Designing a minibinder for FliS

The target is the bacterial flagellar secretion chaperone FliS.

Target sequence: METGELSRVAYPNNSVHQYRKAAVNSASPLQLVIMLYDGAIRFMNQAKDAMEKRELERQNEACKRAQDIISELMSCLDLKQGGEIAQNLFALYTFTFDRIVQANIEDNPVLIDQSIQVLAELRESWATLEQQSQANHSYANAS

Starting binder sequence: MLSEKEIMEIVRKAKKDLEEIFEIRVKRYKKAGLSKEEIKKEHNKFVEKIFGLGEKLLEIAEKSE

Predicted complex (target, then binder):
């Protein structure tokens, strides 16, 4: 009786997976990078909320999810062909990873803010590049 | 282990490098007459030069909740 029909009847798992896979498969490499930054920042904000509420299991899970995203970004960097930009990104991702680890150990959301600041500054630059590949700066006028 | 001051300096340098690449490449592409679709393709190549193929990144994003 364990079938995809039960997952589809529960609705969110099967249908959401299909929609997400289709949307992400159509994303450009640049859009994927921005999506990963947004995901890491979202988990870091969830970790901060859990720290403030002293929900240690949720805190640890959110920190782990953010760390996973950052470590994957680090592993994807081509340090040989990406030049100094890739090397600087690696150093920045290492810093953010360490800040999340320390924040989780110390239950200190201020250290999470340092990680968010670094990723948000870099996200701004990637978003500018994405906007330049689009015709109308729709990001500036979109709701 | 880098201090917060040293990290923010690296952030500034990385942003400056990206911004210079954006400006120089866009000017070069427009001068060469590239279409908007061709410019998008060149930007994707630039991102892929820094990162590998994004399919692994996609798997992580799907698990992000």
């Amino acid at each position: 009786m364990e079938t995809g029909e039960l997952s589809r009847v529960a609705y969110p798992n099967n249908s959401v997976h299909q929609y997400r896979k289709a949307a992400v498969n159509s994303a450009s490499p640049l859009q994927l990078v921005i999506m990963l930054y947004d995901g890491a920042i979202r988990f870091m904000n969830q970790a901060k909320d859990a720290m403030e509420k002293r929900e240690l299991e949720r805190q640890n899970e959110a920190c782990k999810r953010a760390q996973d995203i950052i470590s994957e970004l680090m592993s994807c960097l081509d340090l040989k062909q990406g030049g100094e930009i890739a090397q600087n990104l690696f150093a920045l991702y290492t810093f953010t990873f360490d800040r999340i680890v320390q924040a989780n150990i110390e239950d200190n959301p201020v250290l999470i803010d340092q990680s968010i600041q670094v990723l948000a500054e870099l996200r701004e630059s990637w978003a500018t590049l994405e906007q330049q590949s689009q015709a109308n700066h729709s990001y500036a006028n979109a709701s | 282990m880098l201090s917060e001051k040293e990290i923010m300096e690296i952030v500034r340098k990385a942003k400056k490098d990206l911004e210079e690449i954006f400006e120089i490449r866009v000017k070069r592409y427009k001068k060469a007459g590239l279409s908007k679709e061709e410019i998008k393709k060149e930007h994707n190549k630039f991102v892929e030069k820094i990162f590998g193929l994004g399919e692994k990144l996609l798997e992580i994003a799907e698990k992000s909740e």

All structures and binding outcomes described here are computed, not measured.

Q: The starting design, the first incumbent, cannot be placed reliably on FliS, so its contacts are unknown. What does changing binder Glu48 to Lys, in helix 2, do?

A: Predicted affinity is about the same, and the substitution is dropped. Lys48 rests against target Pro29, but reversing the charge brings no evident benefit.

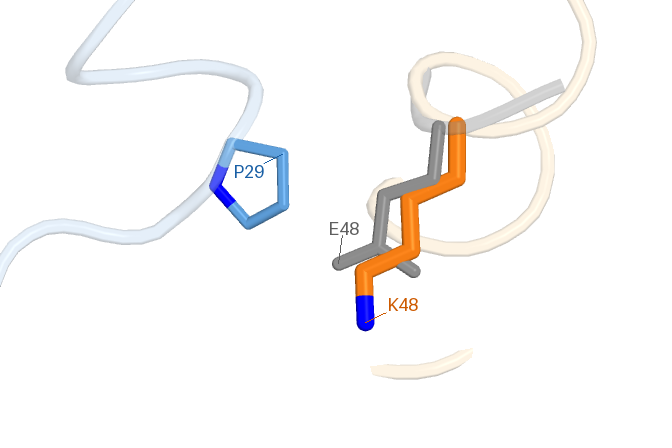
Glu48 to Lys beside target Pro29, with the old side chain gray, the new one orange and target residues blue. Dashes in these pictures mark polar contacts in a single prediction; the text counts only contacts that most of the models share.

Q: What about binder Ile7 to Val, in helix 1?

A: The variant matches the incumbent in silico and is not kept. The smaller side chain touches target Phe95.

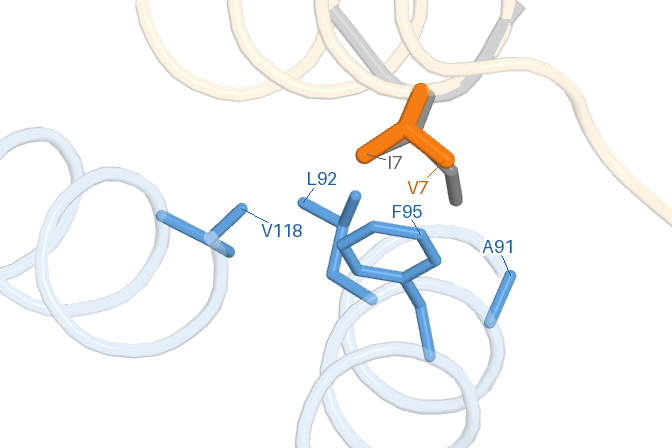
Ile7 to Val, with target Leu92, Phe95 and Val118.

Q: How does binder Lys40 to Tyr, in helix 2, fare?

A: Predicted affinity hardly moves, so Lys40 stays. With an aromatic ring replacing the charge, the binder's placement remains uncertain.

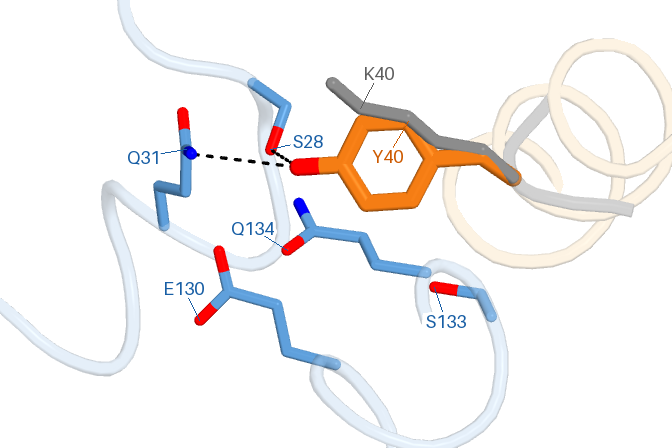
Lys40 to Tyr, with target Gln31, Glu130 and Ser133.

Q: What follows from changing binder Ile7 to Trp and Phe22 to Thr, both in helix 1?

A: The pair performs much like the incumbent in silico, and neither is retained. There is still no dependable binding arrangement to interpret.

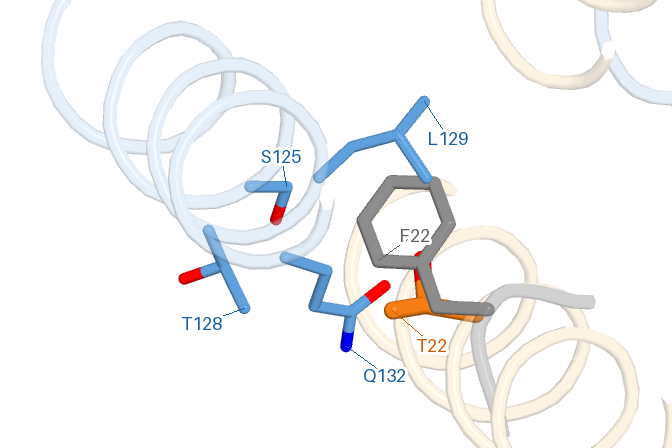
Phe22 to Thr, with target Thr128, Leu129 and Gln132.

Q: What if binder Ile7 to Val is combined with Ser64 to Ala, in the terminal loop?

A: Predicted affinity is essentially unchanged, and the starting design stays. Val7 again meets target Phe95. Ala64 hydrogen-bonds to target Arg42 through its backbone, an interaction that needs no particular side chain.

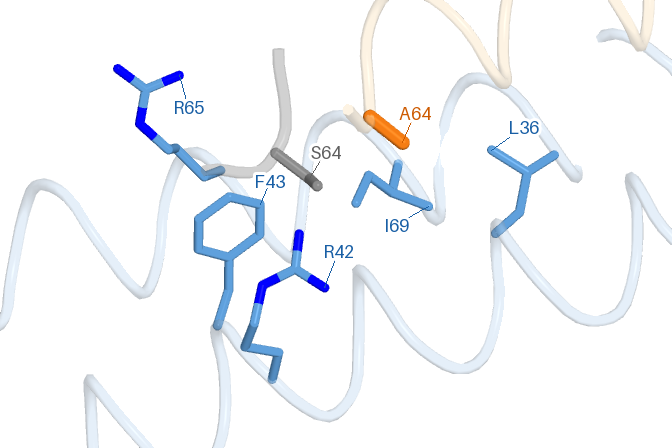
Ser64 to Ala, with target Arg42, Arg65 and Ile69.

Q: Back in helix 2, what is the effect of binder Glu48 to Tyr?

A: It makes little difference in silico and is set aside. The binder again has no well-defined position on FliS.

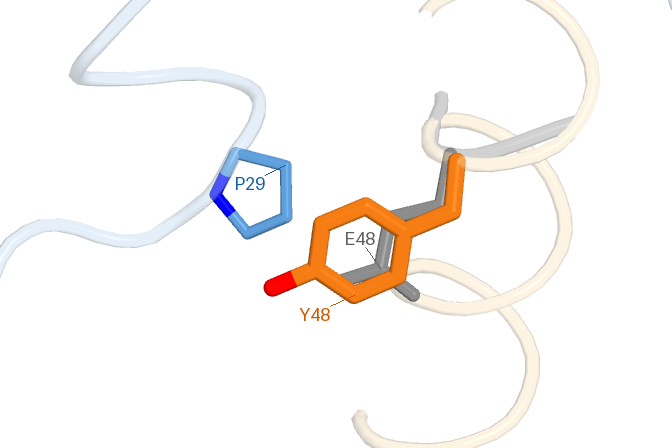
Glu48 to Tyr beside target Pro29.

Q: A variant changes binder Phe22 to Trp in helix 1 and Leu58 to Arg in helix 3. How does it compare?

A: It outperforms the starting design in silico and becomes the incumbent. Trp22 lies against target Leu129 and Gln132, hydrogen-bonding to the latter. Arg58 donates hydrogen bonds to the target backbone at Val24, Asn25 and Ala27, and touches Val24, Asn25 and Leu32. Arginine suits the exposed carbonyls at a helix end, but either substitution could be responsible for the gain.

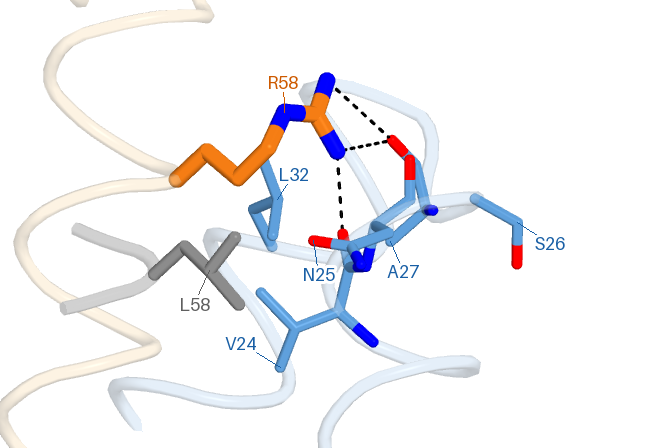
Leu58 to Arg, with target Val24, Asn25, Ala27 and Leu32.

Q: Binder Asp17, in helix 1, touches target Ile85 and sits near the similarly charged Glu84. What does Asp17 to Ala do?

A: Predicted affinity is lower, so Asp17 stays. Alanine keeps the Ile85 contact and removes the repulsion, but binder Lys13 loses its salt bridge to target Glu84, and binder Lys15 and Glu19 leave target Ser125. A shift of helix 1 may cost more than new packing by helix 2 recovers.

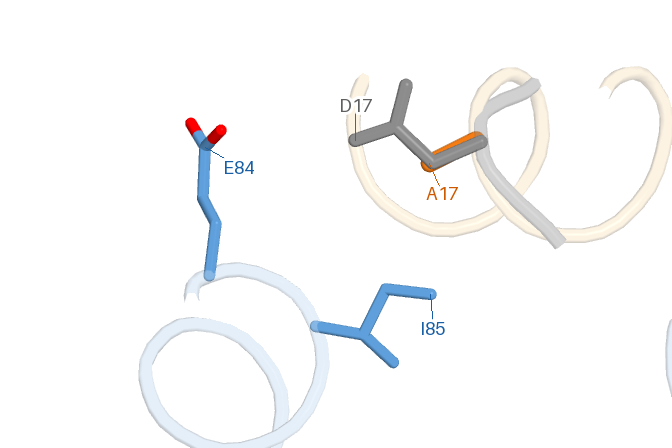
Asp17 to Ala, with target Glu84 and Ile85.

Q: Binder Trp22 contacts target Leu129 and Gln132, while binder Arg58 bonds to the target backbone around Asn25. What happens with Trp22 to Ala plus Arg58 to Leu?

A: The variant runs level in silico, and the incumbent is kept. Ala22 still touches target Leu129, and Leu58 touches target Val24 and Asn25, but both positions lose their hydrogen bonds. New contacts from binder Leu18, Val26 and Ile39 to target Ser125, Gln132 and Ser133 may compensate. Those bonds appear dispensable in this combination.

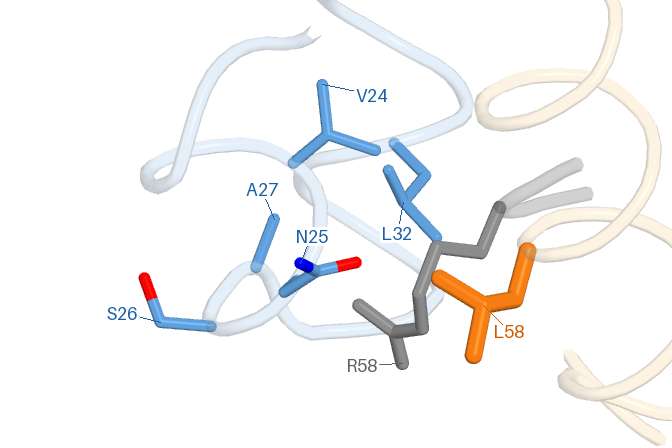
Arg58 to Leu, with target Val24, Asn25, Ala27 and Leu32.

Q: In the present incumbent, binder Glu48 rests on target Pro29. How does Glu48 to Tyr fare in this setting?

A: Predicted affinity is similar, and Glu48 remains. Tyrosine touches the same proline, while some contacts elsewhere are exchanged. Having accepted Glu, Lys and Tyr, this position seems to have little preference.

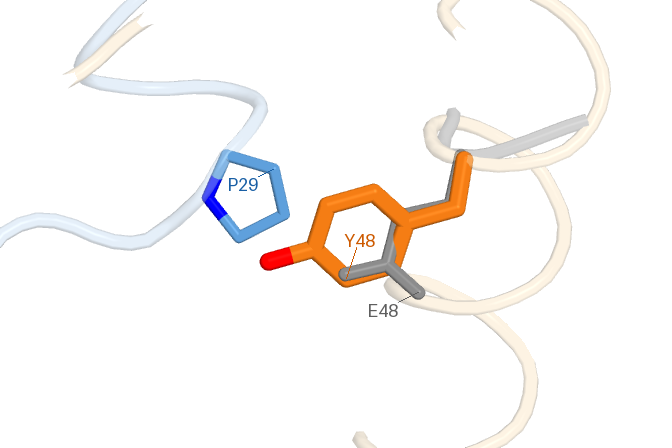
Glu48 to Tyr, with target Pro29.

Q: Binder Ile10, in helix 1, lies against target Asn88 and Leu92. What comes of Ile10 to Tyr?

A: Predicted affinity is higher, and Tyr10 is carried forward. In this model it contacts only target Leu92. The broad ring may cover that hydrophobic side chain better, though the contacts alone do not explain the gain.

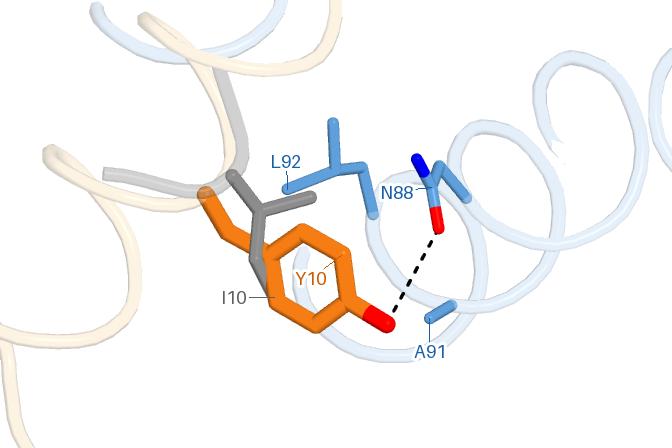
Ile10 to Tyr, with target Asn88, Ala91 and Leu92.

Q: Binder Glu19, also in helix 1, touches and hydrogen-bonds to target Ser125. How does Glu19 to Val compare?

A: This variant outperforms the incumbent in silico and replaces it. Val19 gives up the hydrogen bond but sits against target Ser125 and Thr128. Binder Leu18, Val26 and Ile39 gain contacts along the same target helix, and binder Asp17 moves away from target Glu84, although binder Lys15 loses a salt bridge to target Glu124. A compact nonpolar side chain probably lets the helices fit together more closely.

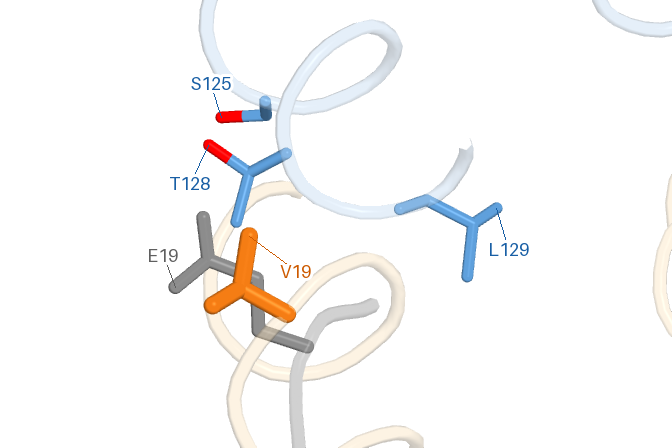
Glu19 to Val, with target Ser125, Thr128 and Leu129.

Q: Binder Met1, in the opening loop, touches target Asp98, and binder Val47, in helix 2, touches target Pro29 and Leu30. What do Met1 to Phe and Val47 to Tyr do together?

A: Predicted affinity is far lower, and both are discarded. Phe1 finds no stable partner, and Tyr47 retains only target Leu30. Binder Leu18 and Val19 come away from target Ser125, and Val19 from Thr128 too. The bulky tyrosine may wedge the surfaces apart, but its effect cannot be separated from the loss of Met1.

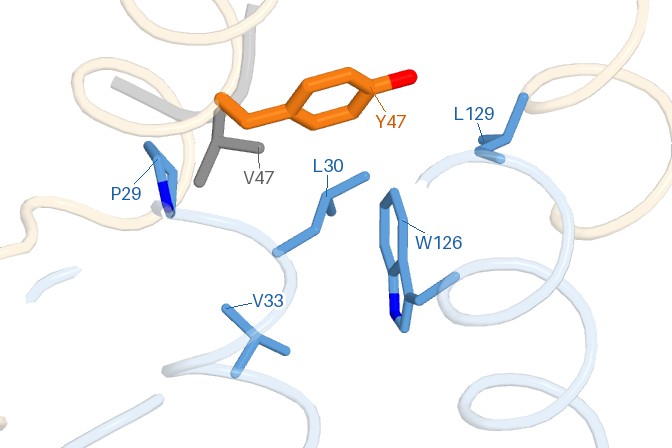
Val47 to Tyr, with target Pro29, Leu30, Trp126 and Leu129.

Q: Binder Ala61, in helix 3, contacts target Val24 and Leu36, and its backbone hydrogen-bonds to target Arg20. What is the result of Ala61 to Val?

A: Valine outperforms alanine in silico and joins the incumbent. The hydrogen bond goes, but Val61 reaches target Leu32 and Met35 as well as Val24 and Leu36, and binder Leu57 picks up target Pro29. The added methyl groups likely fill a hydrophobic hollow that alanine leaves partly empty.

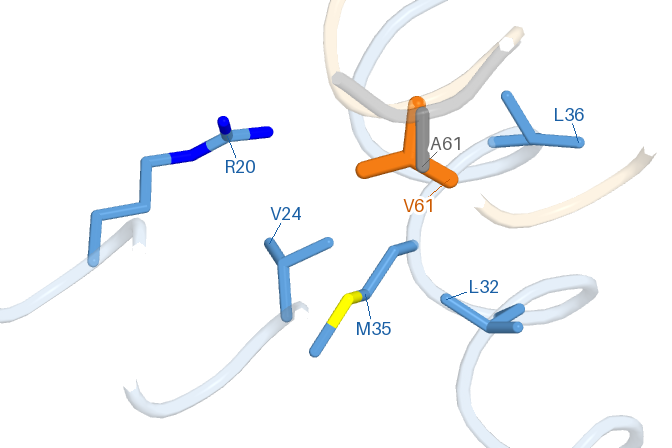
Ala61 to Val, with target Val24, Leu32, Met35 and Leu36.

Q: Binder Lys49, in helix 2, touches target Gln81, and binder Ser64 touches target Ile69. How does Lys49 to Asp with Ser64 to Arg perform?

A: It underperforms by a wide margin in silico, leaving the incumbent in place. Both contacts persist, and Asp49 adds a backbone-to-backbone hydrogen bond with target Gly82. However, binder Leu18 and Val19 lose target Ser125, and binder His43 loses target Gln132. These distant losses suggest that the binder sits differently, and either substitution could be the cause.

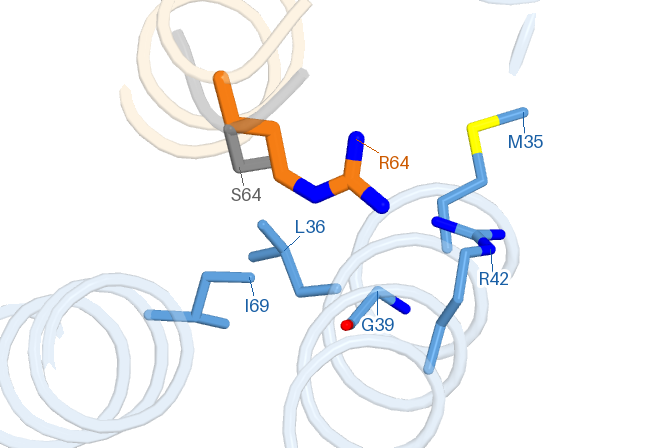
Ser64 to Arg, with target Leu36, Arg42 and Ile69.

Q: Binder Arg58 still bonds to the target backbone at Val24, Asn25 and Ala27 and lies against Leu32. What does Arg58 to Ile do on its own?

A: Predicted affinity is much lower, so Arg58 stays. The binder can no longer be positioned with confidence. Losing the hydrogen bonds may contribute, but leucine is tolerated here in the earlier variant with Ala22. Isoleucine branches closer to the backbone and may fit less well, or this design may lack that variant's means of compensating.

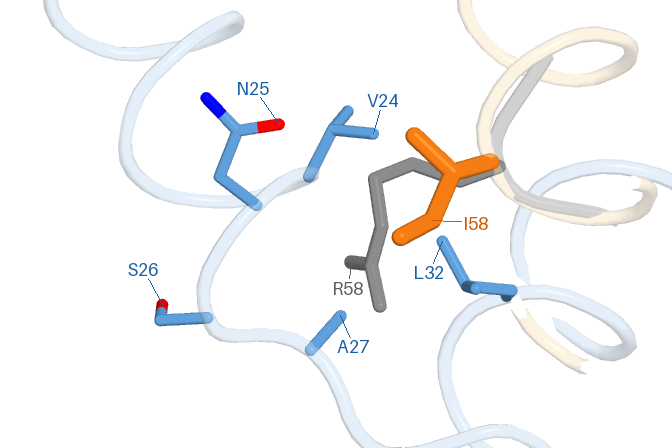
Arg58 to Ile, with target Val24, Asn25, Ala27 and Leu32.

Q: Binder Tyr10 now spans target Asn88, Ala91 and Leu92. What follows from Tyr10 to Thr?

A: The variant underperforms in silico and is not adopted. Thr10 keeps target Asn88 and Leu92 but misses Ala91, and new contacts elsewhere in helix 1 do not make up the difference. Since tyrosine is favored over both isoleucine and threonine, a large, flat side chain probably suits this surface.

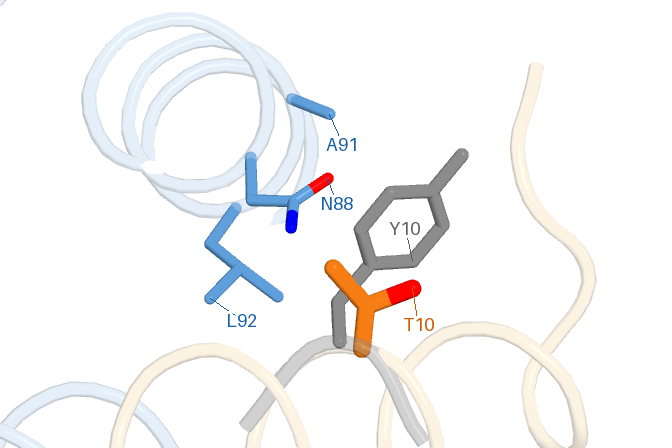
Tyr10 to Thr, with target Asn88, Ala91 and Leu92.

Q: Binder Lys15, in helix 1, forms a salt bridge with target Glu121, and binder Lys49 touches target Gln81. What about Lys15 to Arg with Lys49 to Asp?

A: The pair has lower predicted affinity, and both lysines stay. Arg15 forms salt bridges with target Glu121 and Glu124 and hydrogen-bonds to Ser125 and the Glu121 backbone, while Asp49 again bonds to target Gly82 through the backbone. Yet binder Leu18 loses target Ser125, and binder His43 loses target Leu129 and Gln132. The added polar bonds may be worth less than this packing, though neither substitution is tested alone.

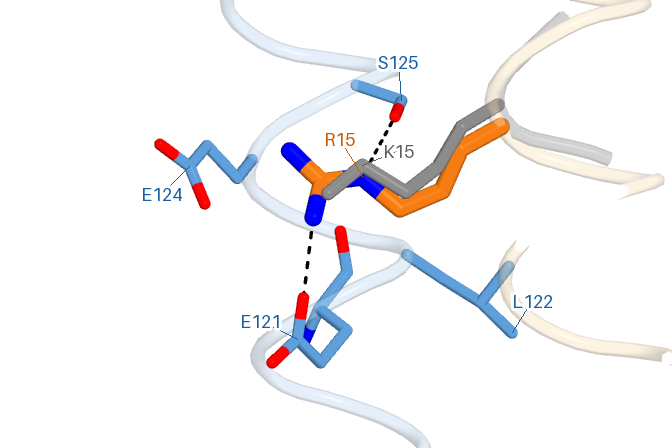
Lys15 to Arg, with target Glu121, Glu124 and Ser125.

Q: Next to binder Lys49 and its target partner Gln81, binder Ile50 rests on target Ile85 and Ala86 and shares a backbone hydrogen bond with target Asp78. How do Lys49 to Tyr and Ile50 to Phe fare?

A: Together they underperform heavily in silico and are rejected. Tyr49 touches target Gln81 and Gly82 and bonds to the Gln81 backbone. Phe50 keeps target Asp78 and Ile85 but trades Ala86 for Gly82. Binder Leu18 and His43 again lose packing on the target's last helix. One or both rings may be too bulky beside this target loop.

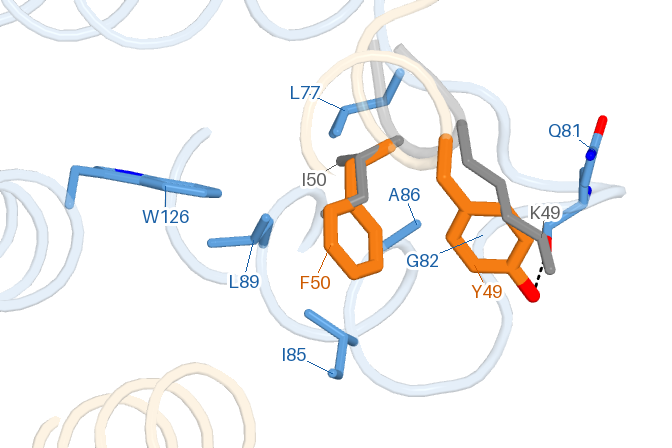
Ile50 to Phe and Lys49 to Tyr, with target Gln81, Gly82, Ile85 and Ala86.

The best design overall carries Ile10 to Tyr, Glu19 to Val, Phe22 to Trp, Leu58 to Arg and Ala61 to Val. Its predicted affinity is far higher than that of the start, and its interface is modelled with confidence.

Final binder sequence: MLSEKEIMEYVRKAKKDLVEIWEIRVKRYKKAGLSKEEIKKEHNKFVEKIFGLGEKLREIVEKSE

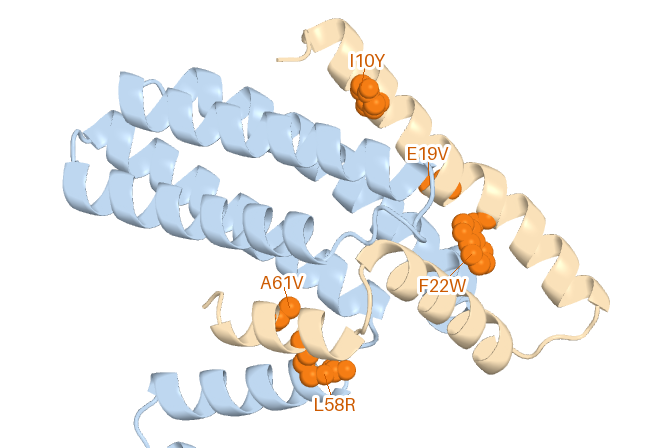
The final complex, with the target pale blue, the binder pale orange and the side chains that differ from the start as orange spheres.

The predictions favor closely fitted, mostly nonpolar packing against FliS. The clearest preferences are a broad aromatic ring at binder position 10 against target Leu92, a compact nonpolar residue at 19 against target Ser125 and Thr128, and valine at 61 among target Val24, Leu32, Met35 and Leu36. Binder Arg58, bonded to the target backbone, and Trp22, on target Leu129, are favored as a pair, although Leu58 with Ala22 does about as well in an earlier design. Binder Phe51 sits among target Val33, Leu73, Leu77, Tyr93 and Trp126 and looks like a hydrophobic anchor, but it is never varied.

The predictions disfavor binder Ile58, Thr10 and Ala17. They also disfavor the pairs that put aromatic rings at 1 and 47 or at 49 and 50, and those that combine Asp49 with Arg15 or Arg64. Most of these setbacks coincide with lost packing along the target helix from Ser125 to Gln132, so preserving that fit appears to matter more for predicted affinity than adding salt bridges or hydrogen bonds.